# A two-helix minibinder for an ECF sigma factor

A single tryptophan marks one end of this binding site, beside a long stretch of helix studded with methionines and leucines. The target is an RNA polymerase sigma-70 factor of the ECF subfamily, from Sphingobacteriaceae, possibly just one domain of it.

Target sequence: MEVVAKNWDNKQLVEHLVEGDQLAFEFVVRQYSGDLLQRAFQWTKDQHQAADLVQDVLLDLWERHSNLQVTASLQGYLYSMLKHRFLRLVSRSNLHEQAMSHLLQRMDQLQSSILDVMAASDLQQTLSAVVDRLPENMRKIFVLRNEDYTLREIAQALGLAEQTVKSYHSELNRRIKEAILAKHPDISHSLLVLIIAKLMEN

The starting binder, 83 residues long: SDMDALIGFVEEDYQELLKLYEQFAKLVERIEEEEDDDDDDDDDDGDEIIKFLRKILKFLKEILNELKEFLKELKEEREEEEQ

Structure prediction before any mutation:
Amino acid sequence: MEVVAKNWDNKQLVEHLVEGDQLAFEFVVRQYSGDLLQRAFQWTKDQHQAADLVQDVLLDLWERHSNLQVTASLQGYLYSMLKHRFLRLVSRSNLHEQAMSHLLQRMDQLQSSILDVMAASDLQQTLSAVVDRLPENMRKIFVLRNEDYTLREIAQALGLAEQTVKSYHSELNRRIKEAILAKHPDISHSLLVLIIAKLMEN
Amino acid sequence: SDMDALIGFVEEDYQELLKLYEQFAKLVERIEEEEDDDDDDDDDDGDEIIKFLRKILKFLKEILNELKEFLKELKEEREEEEQ
Repeated sequence: MEVVAKNWDNKQLVEHLVEGDQLAFEFVVRQYSGDLLQRAFQWTKDQHQAADLVQDVLLDLWERHSNLQVTASLQGYLYSMLKHRFLRLVSRSNLHEQAMSHLLQRMDQLQSSILDVMAASDLQQTLSAVVDRLPENMRKIFVLRNEDYTLREIAQALGLAEQTVKSYHSELNRRIKEAILAKHPDISHSLLVLIIAKLMEN
Repeated sequence: SDMDALIGFVEEDYQELLKLYEQFAKLVERIEEEEDDDDDDDDDDGDEIIKFLRKILKFLKEILNELKEFLKELKEEREEEEQ
């Protein structure tokens, strides 16, 4: 049972949580409680208040497991729950709570879009597989772009014409786009570009 | 106090969002440089992507400005209470 929980990716863990799987919940508590507690303590400066906030978040997760709507990462979802509970704890007026809660919702929507792209482990595995199969010059261009060299600088470093480096770079990006779309055909074009750019920074 | 805790919370969120904005703006600048170096056949897709990325930057900047104004209001409220 512990080995099965260890092998769950983020999507599988959420699916098991929605089903009410007690082992999935125990894994979440073990995996995330420490980070949540540290963040809650940073805000409250009080170990008891921080523990109460984290306990409330985890209890809410368990009570609402059948209705979870995790669009990005579970870590981000839990962090958002913690922020909203802290806001209610310290708000002096309904106006402060409403204003900040509205801002937090907008922040969560934008961060969820970007972080969903960045946190997808399948996309990193896909990129690694594509890079490993590239011809040597394309792989060198990928590595040097990832280190922020311009295509002109890459051309000089590799002893190639600039147009040749541009052609290899375009073909490299095409192969990455195709591999990602094969596994995630519903990804928007804009998010695909963000994925490629983020993965190339590694 | 609760006011101090709220101000600290908002300051932390502002700094985290500012960091995300700066990272994302750097990414957009890098992508714009790639569009200048590529053949014209890729420009249609590039233009739509650049528009989307700049829209995200605009939304991030708007939220940053709203957080900054909210933080300013909270700090002024705290000073009025302290006299």

The structures and the shifts in binding all come from prediction, not experiment. Each design is made from the incumbent, the best so far, and compared with it.

## Helix 1 and the acidic linker

What does D13Q do in the binder's helix 1? It is predicted to stabilize the complex greatly and becomes the incumbent. Asp13 formed a salt bridge with target Lys83 and lay against Met100 and Met107, whereas Gln13 rests on Met100 and Leu104. A neutral amide probably suits these greasy surroundings better than a carboxylate, which is costly to strip of water.

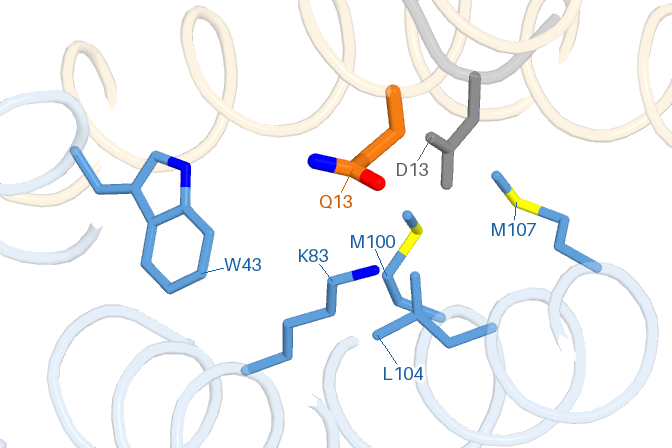
D13Q, with the old side chain gray, the new one orange, and target residues including Lys83, Met100 and Leu104 blue. Throughout, dashed lines are the polar contacts of just the one model drawn; the text counts only contacts that most of the models share.

How do M3L, A5L, D40G and F59E fare together? The design ranks better, and all four changes carry forward. The pose shifts, and Leu5 reaches target Thr44, Lys45 and Val90, where Ala5 met Phe86. Binder position 3 stays on target Arg92, position 59 stays on Leu110, and loop position 40 remains unengaged. Leucine's longer reach may help, but no change is isolated.

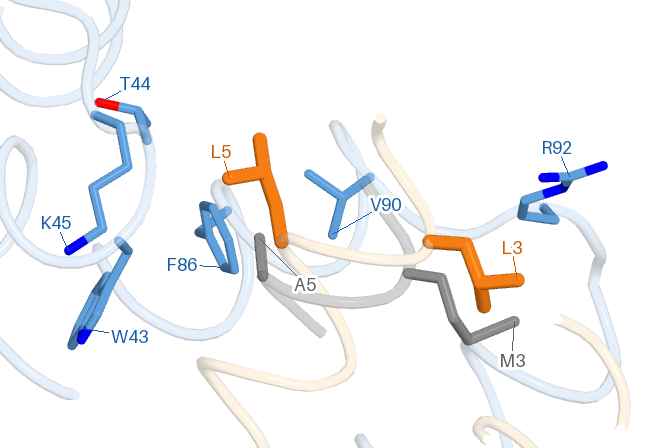
A5L and M3L with target Thr44, Lys45, Phe86, Val90 and Arg92.

What about D2Y, near the binder's N-terminus? Predicted affinity holds steady, and the incumbent stays. Tyr2 keeps the aspartate's contact with target Val90, adds Leu89 and hydrogen-bonds to Gln49. The contacts do not explain why this brings no gain.

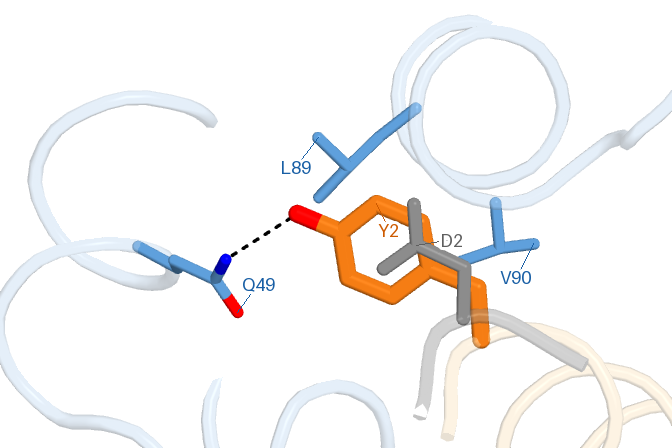
D2Y with target Gln49, Leu89 and Val90.

Does D45N, early in helix 2, matter? It ranks about the same and is not kept. Neither side chain engages the target steadily, so the lost charge probably has little to act on.

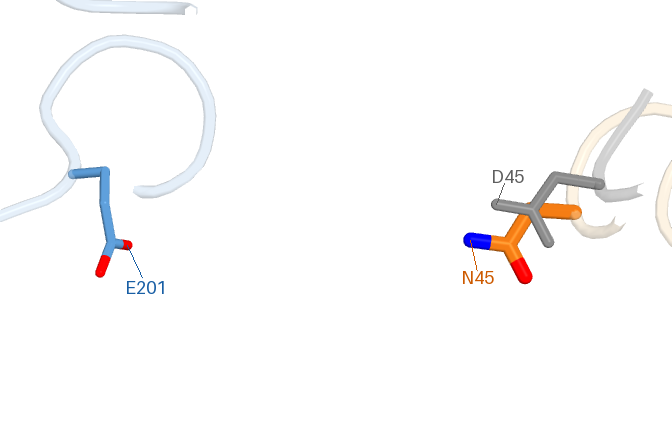
D45N with target Glu201.

What follows from shortening a helix 1 side chain with E16D? The design performs level with the incumbent in silico and is set aside. Glu16 paired with target Arg39, while Asp16 has no lasting partner. That salt bridge appears dispensable.

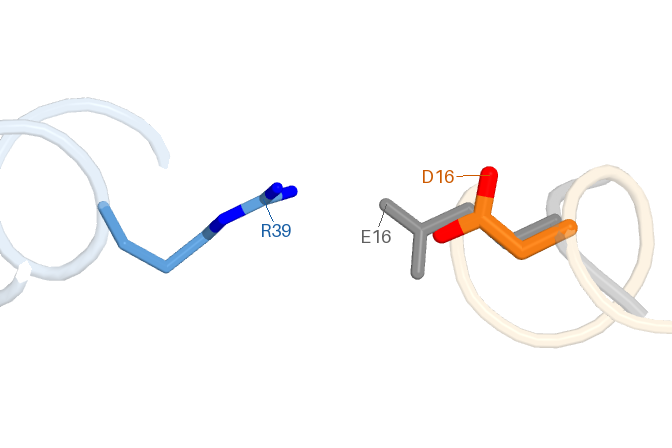
E16D with target Arg39.

## The paired helices

How does the combination L6I, D43F, E59R and E77I do? Predicted affinity decreases sharply. Binder Ile6 and Arg59 still meet target Val90 and Leu110, but Ile77 only grazes His96, to which Glu77 hydrogen-bonded, and loop residue Phe43 merely brushes Lys177. The pose moves, taking binder Leu53 off target Val117 and binder Leu67 off Leu103. Looser packing along helix 2 may be the cost, though its source is unclear.

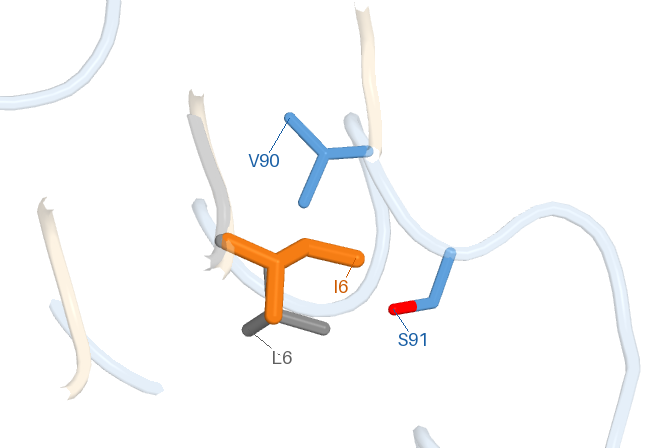
L6I with target Val90 and Ser91, the old binder overlaid on the new pose.

What does E66L alone do in helix 2? It is expected neither to help nor to hurt, and is dropped. Leu66 keeps the contact with target Leu103 but gives up the salt bridge to Arg106. Binder Glu62 takes over that pairing, which may compensate. Binder Glu77 also loses its hydrogen bond to target His96.

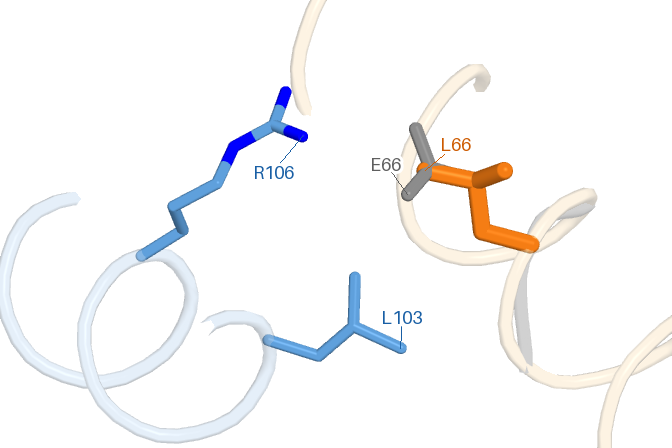
E66L with target Leu103 and Arg106.

And if E66L comes with L6A, F9I and L60F? The set is predicted to destabilize the complex severely. No reliable pose emerges, so only the old contacts offer clues. Binder Leu6 covered target Val90, Phe9 nestled among Trp43, Lys83, Phe86, Met100 and Leu104, and Leu60 lay on Leu110 and Ile114. Since E66L alone was neutral, shrinking the first two side chains or enlarging the third is the likelier cause.

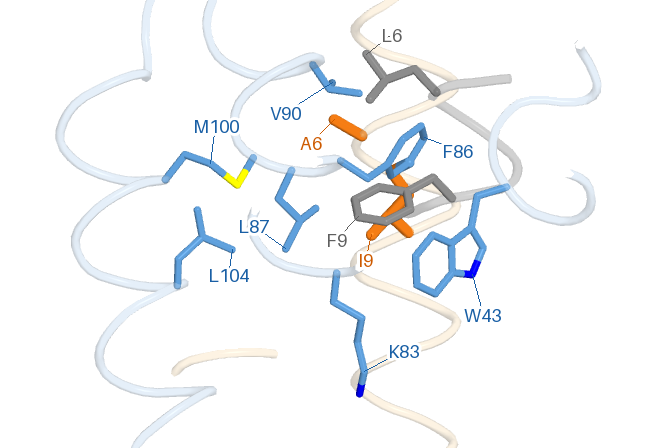
F9I and L6A with target Trp43, Phe86, Val90, Met100 and their neighbors.

Where does E12V, in helix 1, leave the design? It ranks alongside the incumbent, which stays. Glu12 formed a salt bridge with target Arg39 and both hydrogen-bonded to and leaned on Trp43. Val12 touches Gln42 instead. The pose shifts, and binder Gln13 loses a hydrogen bond that it makes to target Lys83 in the incumbent. These polar links seem individually modest in value.

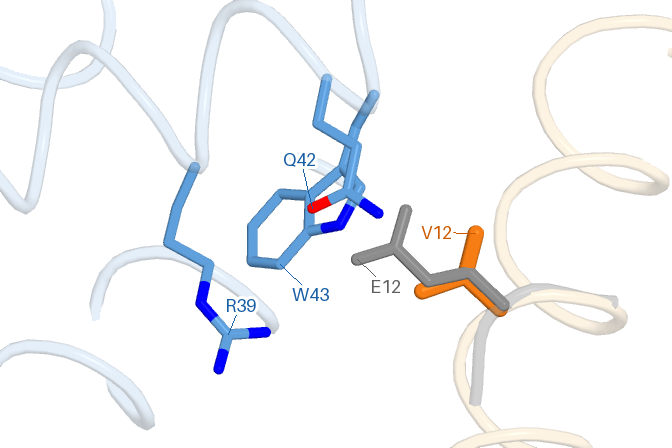
E12V with target Arg39, Gln42 and Trp43.

What comes of D2W, L3Y, R30H and L67Y? This design underperforms badly in silico. Binder Trp2 sits on target Arg92, Tyr3 only skims Arg92 and His96, and His30 loses the arginine's faint touch on Gln125. Tyr67 retains the leucine's partners, target Met100 and Leu103, but the pose shifts, separating binder Phe9 from target Leu104 and binder Ile63 from Met107. The added bulk may pry the surfaces apart, though no single ring can be blamed.

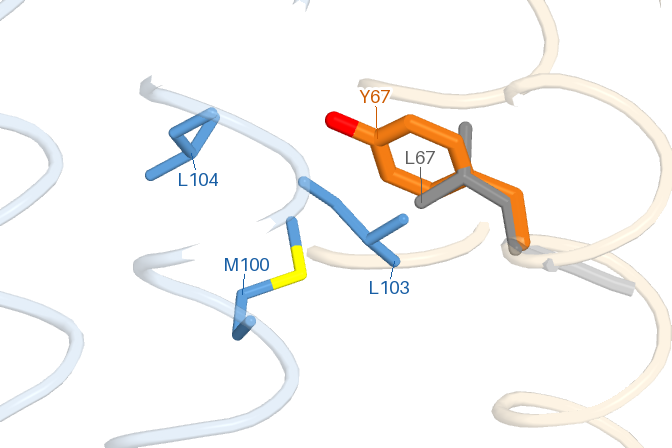
L67Y with target Met100, Leu103 and Leu104, the old binder overlaid on the new pose.

How does L74H, late in helix 2, compare? Predicted affinity decreases. Leu74 rested against target His96, which His74 scarcely reaches. Binder Phe70 and Glu77 also let go of His96, and binder Gln13 leaves target Met100, although Glu77 gains a salt bridge to Arg92. The leucine probably supports the surrounding packing in a way that a polar ring cannot.

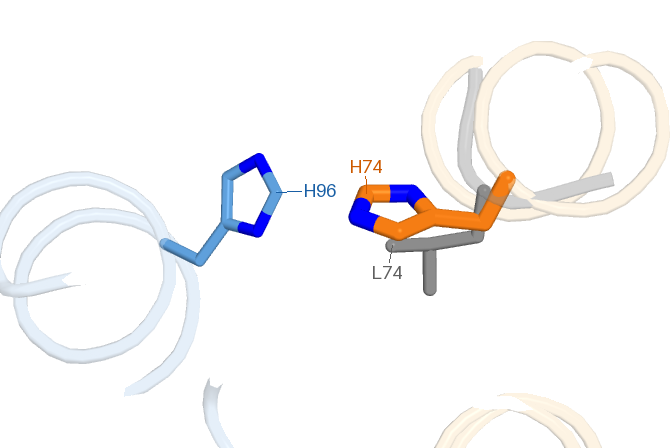
L74H with target His96.

What is the effect of Q13I, E16Q, E59D and L64I? Together they are expected to hurt. Binder Ile13 touches target Met107 in place of Lys83, Met100 and Leu104, and Gln16 loses the pairing with Arg39. Asp59 stays on target Leu110 and position 64 remains unengaged, while binder Ile63 slips off target Met107. Losing the Arg39 bridge was harmless before, so the branched, nonpolar Ile13 is a plausible but unproven cause.

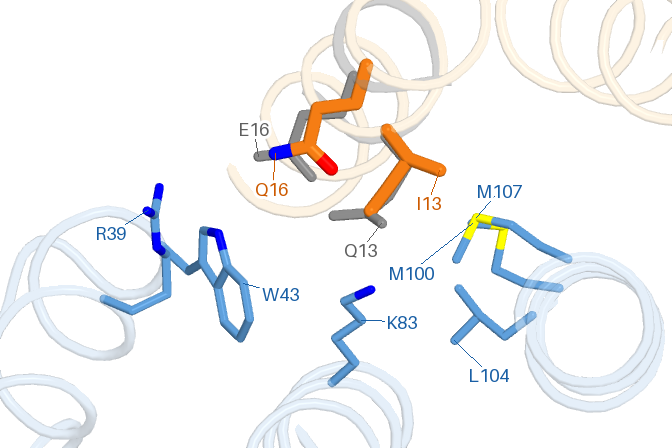
Q13I and E16Q with target Arg39, Lys83, Met100, Leu104 and Met107.

Does F70L alter the picture in helix 2? Its rank is essentially unchanged, and it is not adopted. Phe70 spanned target His96 and Met100, while Leu70 reaches only Met100. A smaller hydrophobic side chain apparently suffices.

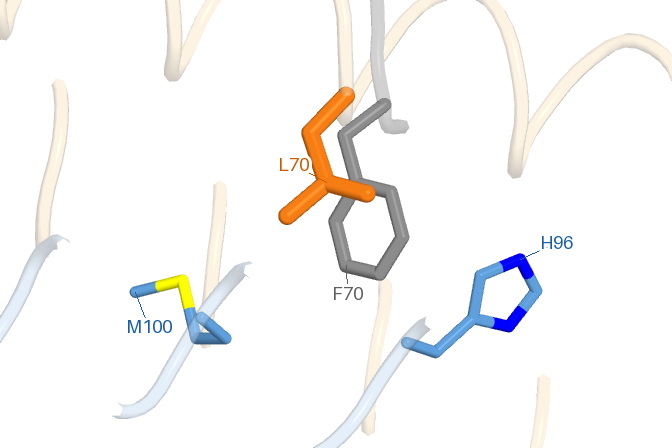
F70L with target His96 and Met100.

## The Val90 patch and the periphery

What happens with L6F in helix 1? It outperforms the incumbent in silico and replaces it. Leu6 met only target Val90, whereas Phe6 also reaches Leu87, Ser91, His96 and Met100. The ring probably fills a recess between two target helices that leucine left partly empty. This fits the poor showing of the designs with isoleucine or alanine here, although both carried other changes.

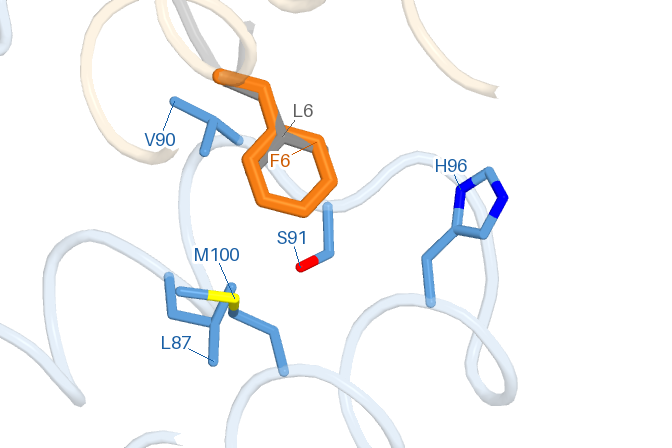
L6F with target Leu87, Val90, Ser91, His96 and Met100.

How about E35I, at the far end of helix 1? Predicted affinity is about the same, so Glu35 stays. The glutamate had no regular partner, and Ile35 leans on target Lys198. A contact so far outside the main site seems to add little.

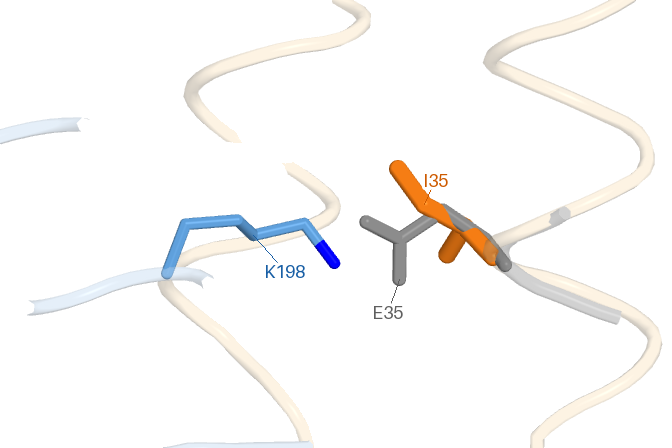
E35I with target Lys198, the old binder overlaid on the new pose.

What do D2E, E16I, L27I and F70L amount to? The design ranks level with the incumbent and is not kept. Binder Glu2 stays on target Val90, Leu70 holds His96 and Met100, and Ile16 gives up Arg39. Ile27 keeps target Met118 and Ser121 but loses Val117. Binder Gln13 loses its hydrogen bond to target Lys83, and binder Glu73 replaces Glu77 in bonding to target His96. Most of the hydrophobic packing survives, which may explain the tolerance.

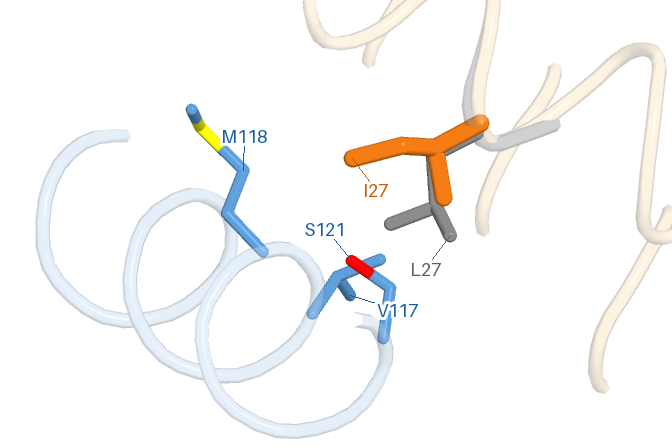
L27I with target Val117, Met118 and Ser121, the old binder overlaid on the new pose.

How do L3F, V10D, L17S and E66Q turn out? They are predicted to destabilize the complex greatly, and the binder's placement becomes too uncertain to read. Previously, binder Val10 and Leu17 covered target Met100 and Met107, Leu3 met Arg92, and Glu66 met Leu103 and Arg106. Putting a charge and a small hydroxyl opposite the methionines is the likeliest problem, but neither is tested alone.

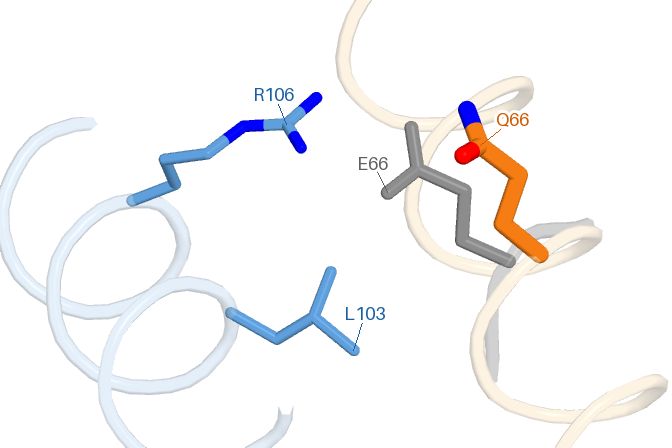
E66Q with target Leu103 and Arg106, the variant overlaid on the earlier design's pose.

What does I49L do in helix 2? The predicted effect is negligible, and the incumbent stands. Neither isomer makes a sustained contact with the target, so the swap probably leaves the interface as it was.

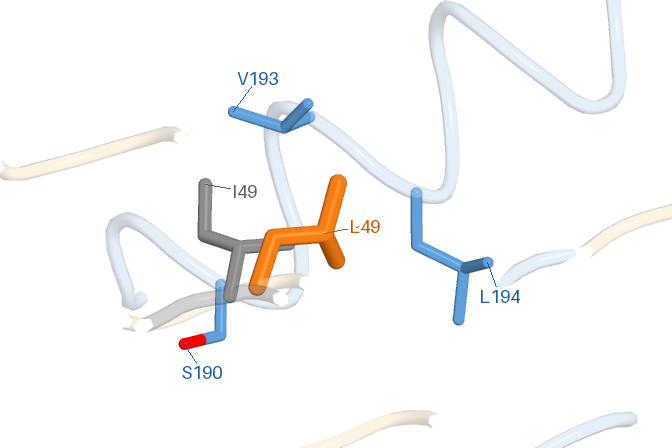
I49L with target Ser190, Val193 and Leu194, the old binder overlaid on the new pose.

## The whole interface

The best design carries M3L, A5L, L6F, D13Q, D40G and F59E. It ranks far better than the start, and its interface is predicted with confidence.

Final sequence: SDLDLFIGFVEEQYQELLKLYEQFAKLVERIEEEEDDDDGDDDDDGDEIIKFLRKILKELKEILNELKEFLKELKEEREEEEQ

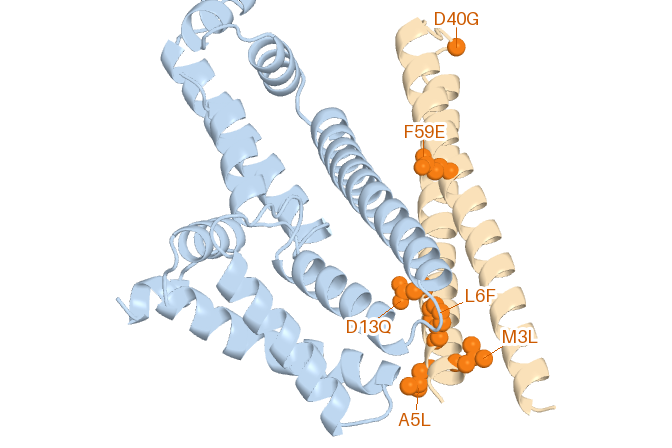
The final complex, with the target pale blue, the binder pale orange, and side chains that differ from the start as orange spheres.

The predictions favor a largely hydrophobic face built around target Met100. On the binder, they favor phenylalanine at position 6 and neutral glutamine over aspartate at 13, each supported by a single change. Phe9 sits among target Trp43, Phe86 and Met100, with Val10 and Leu17 covering the methionines. Binder Leu60, Ile63 and Leu67 extend the packing along target Leu103 to Ile114. These positions look worth preserving, though the evidence comes from contacts and combined changes. Binder position 74 prefers leucine to histidine, while 70 accepts leucine or phenylalanine.

The salt bridges from binder positions 12, 16 and 66 appear individually replaceable, and extra contacts at 2 or 35 bring no predicted gain. The predictions argue against combinations that shrink side chains at 6 and 9, put polar ones at 10 and 17, or crowd large rings into 60 or 67.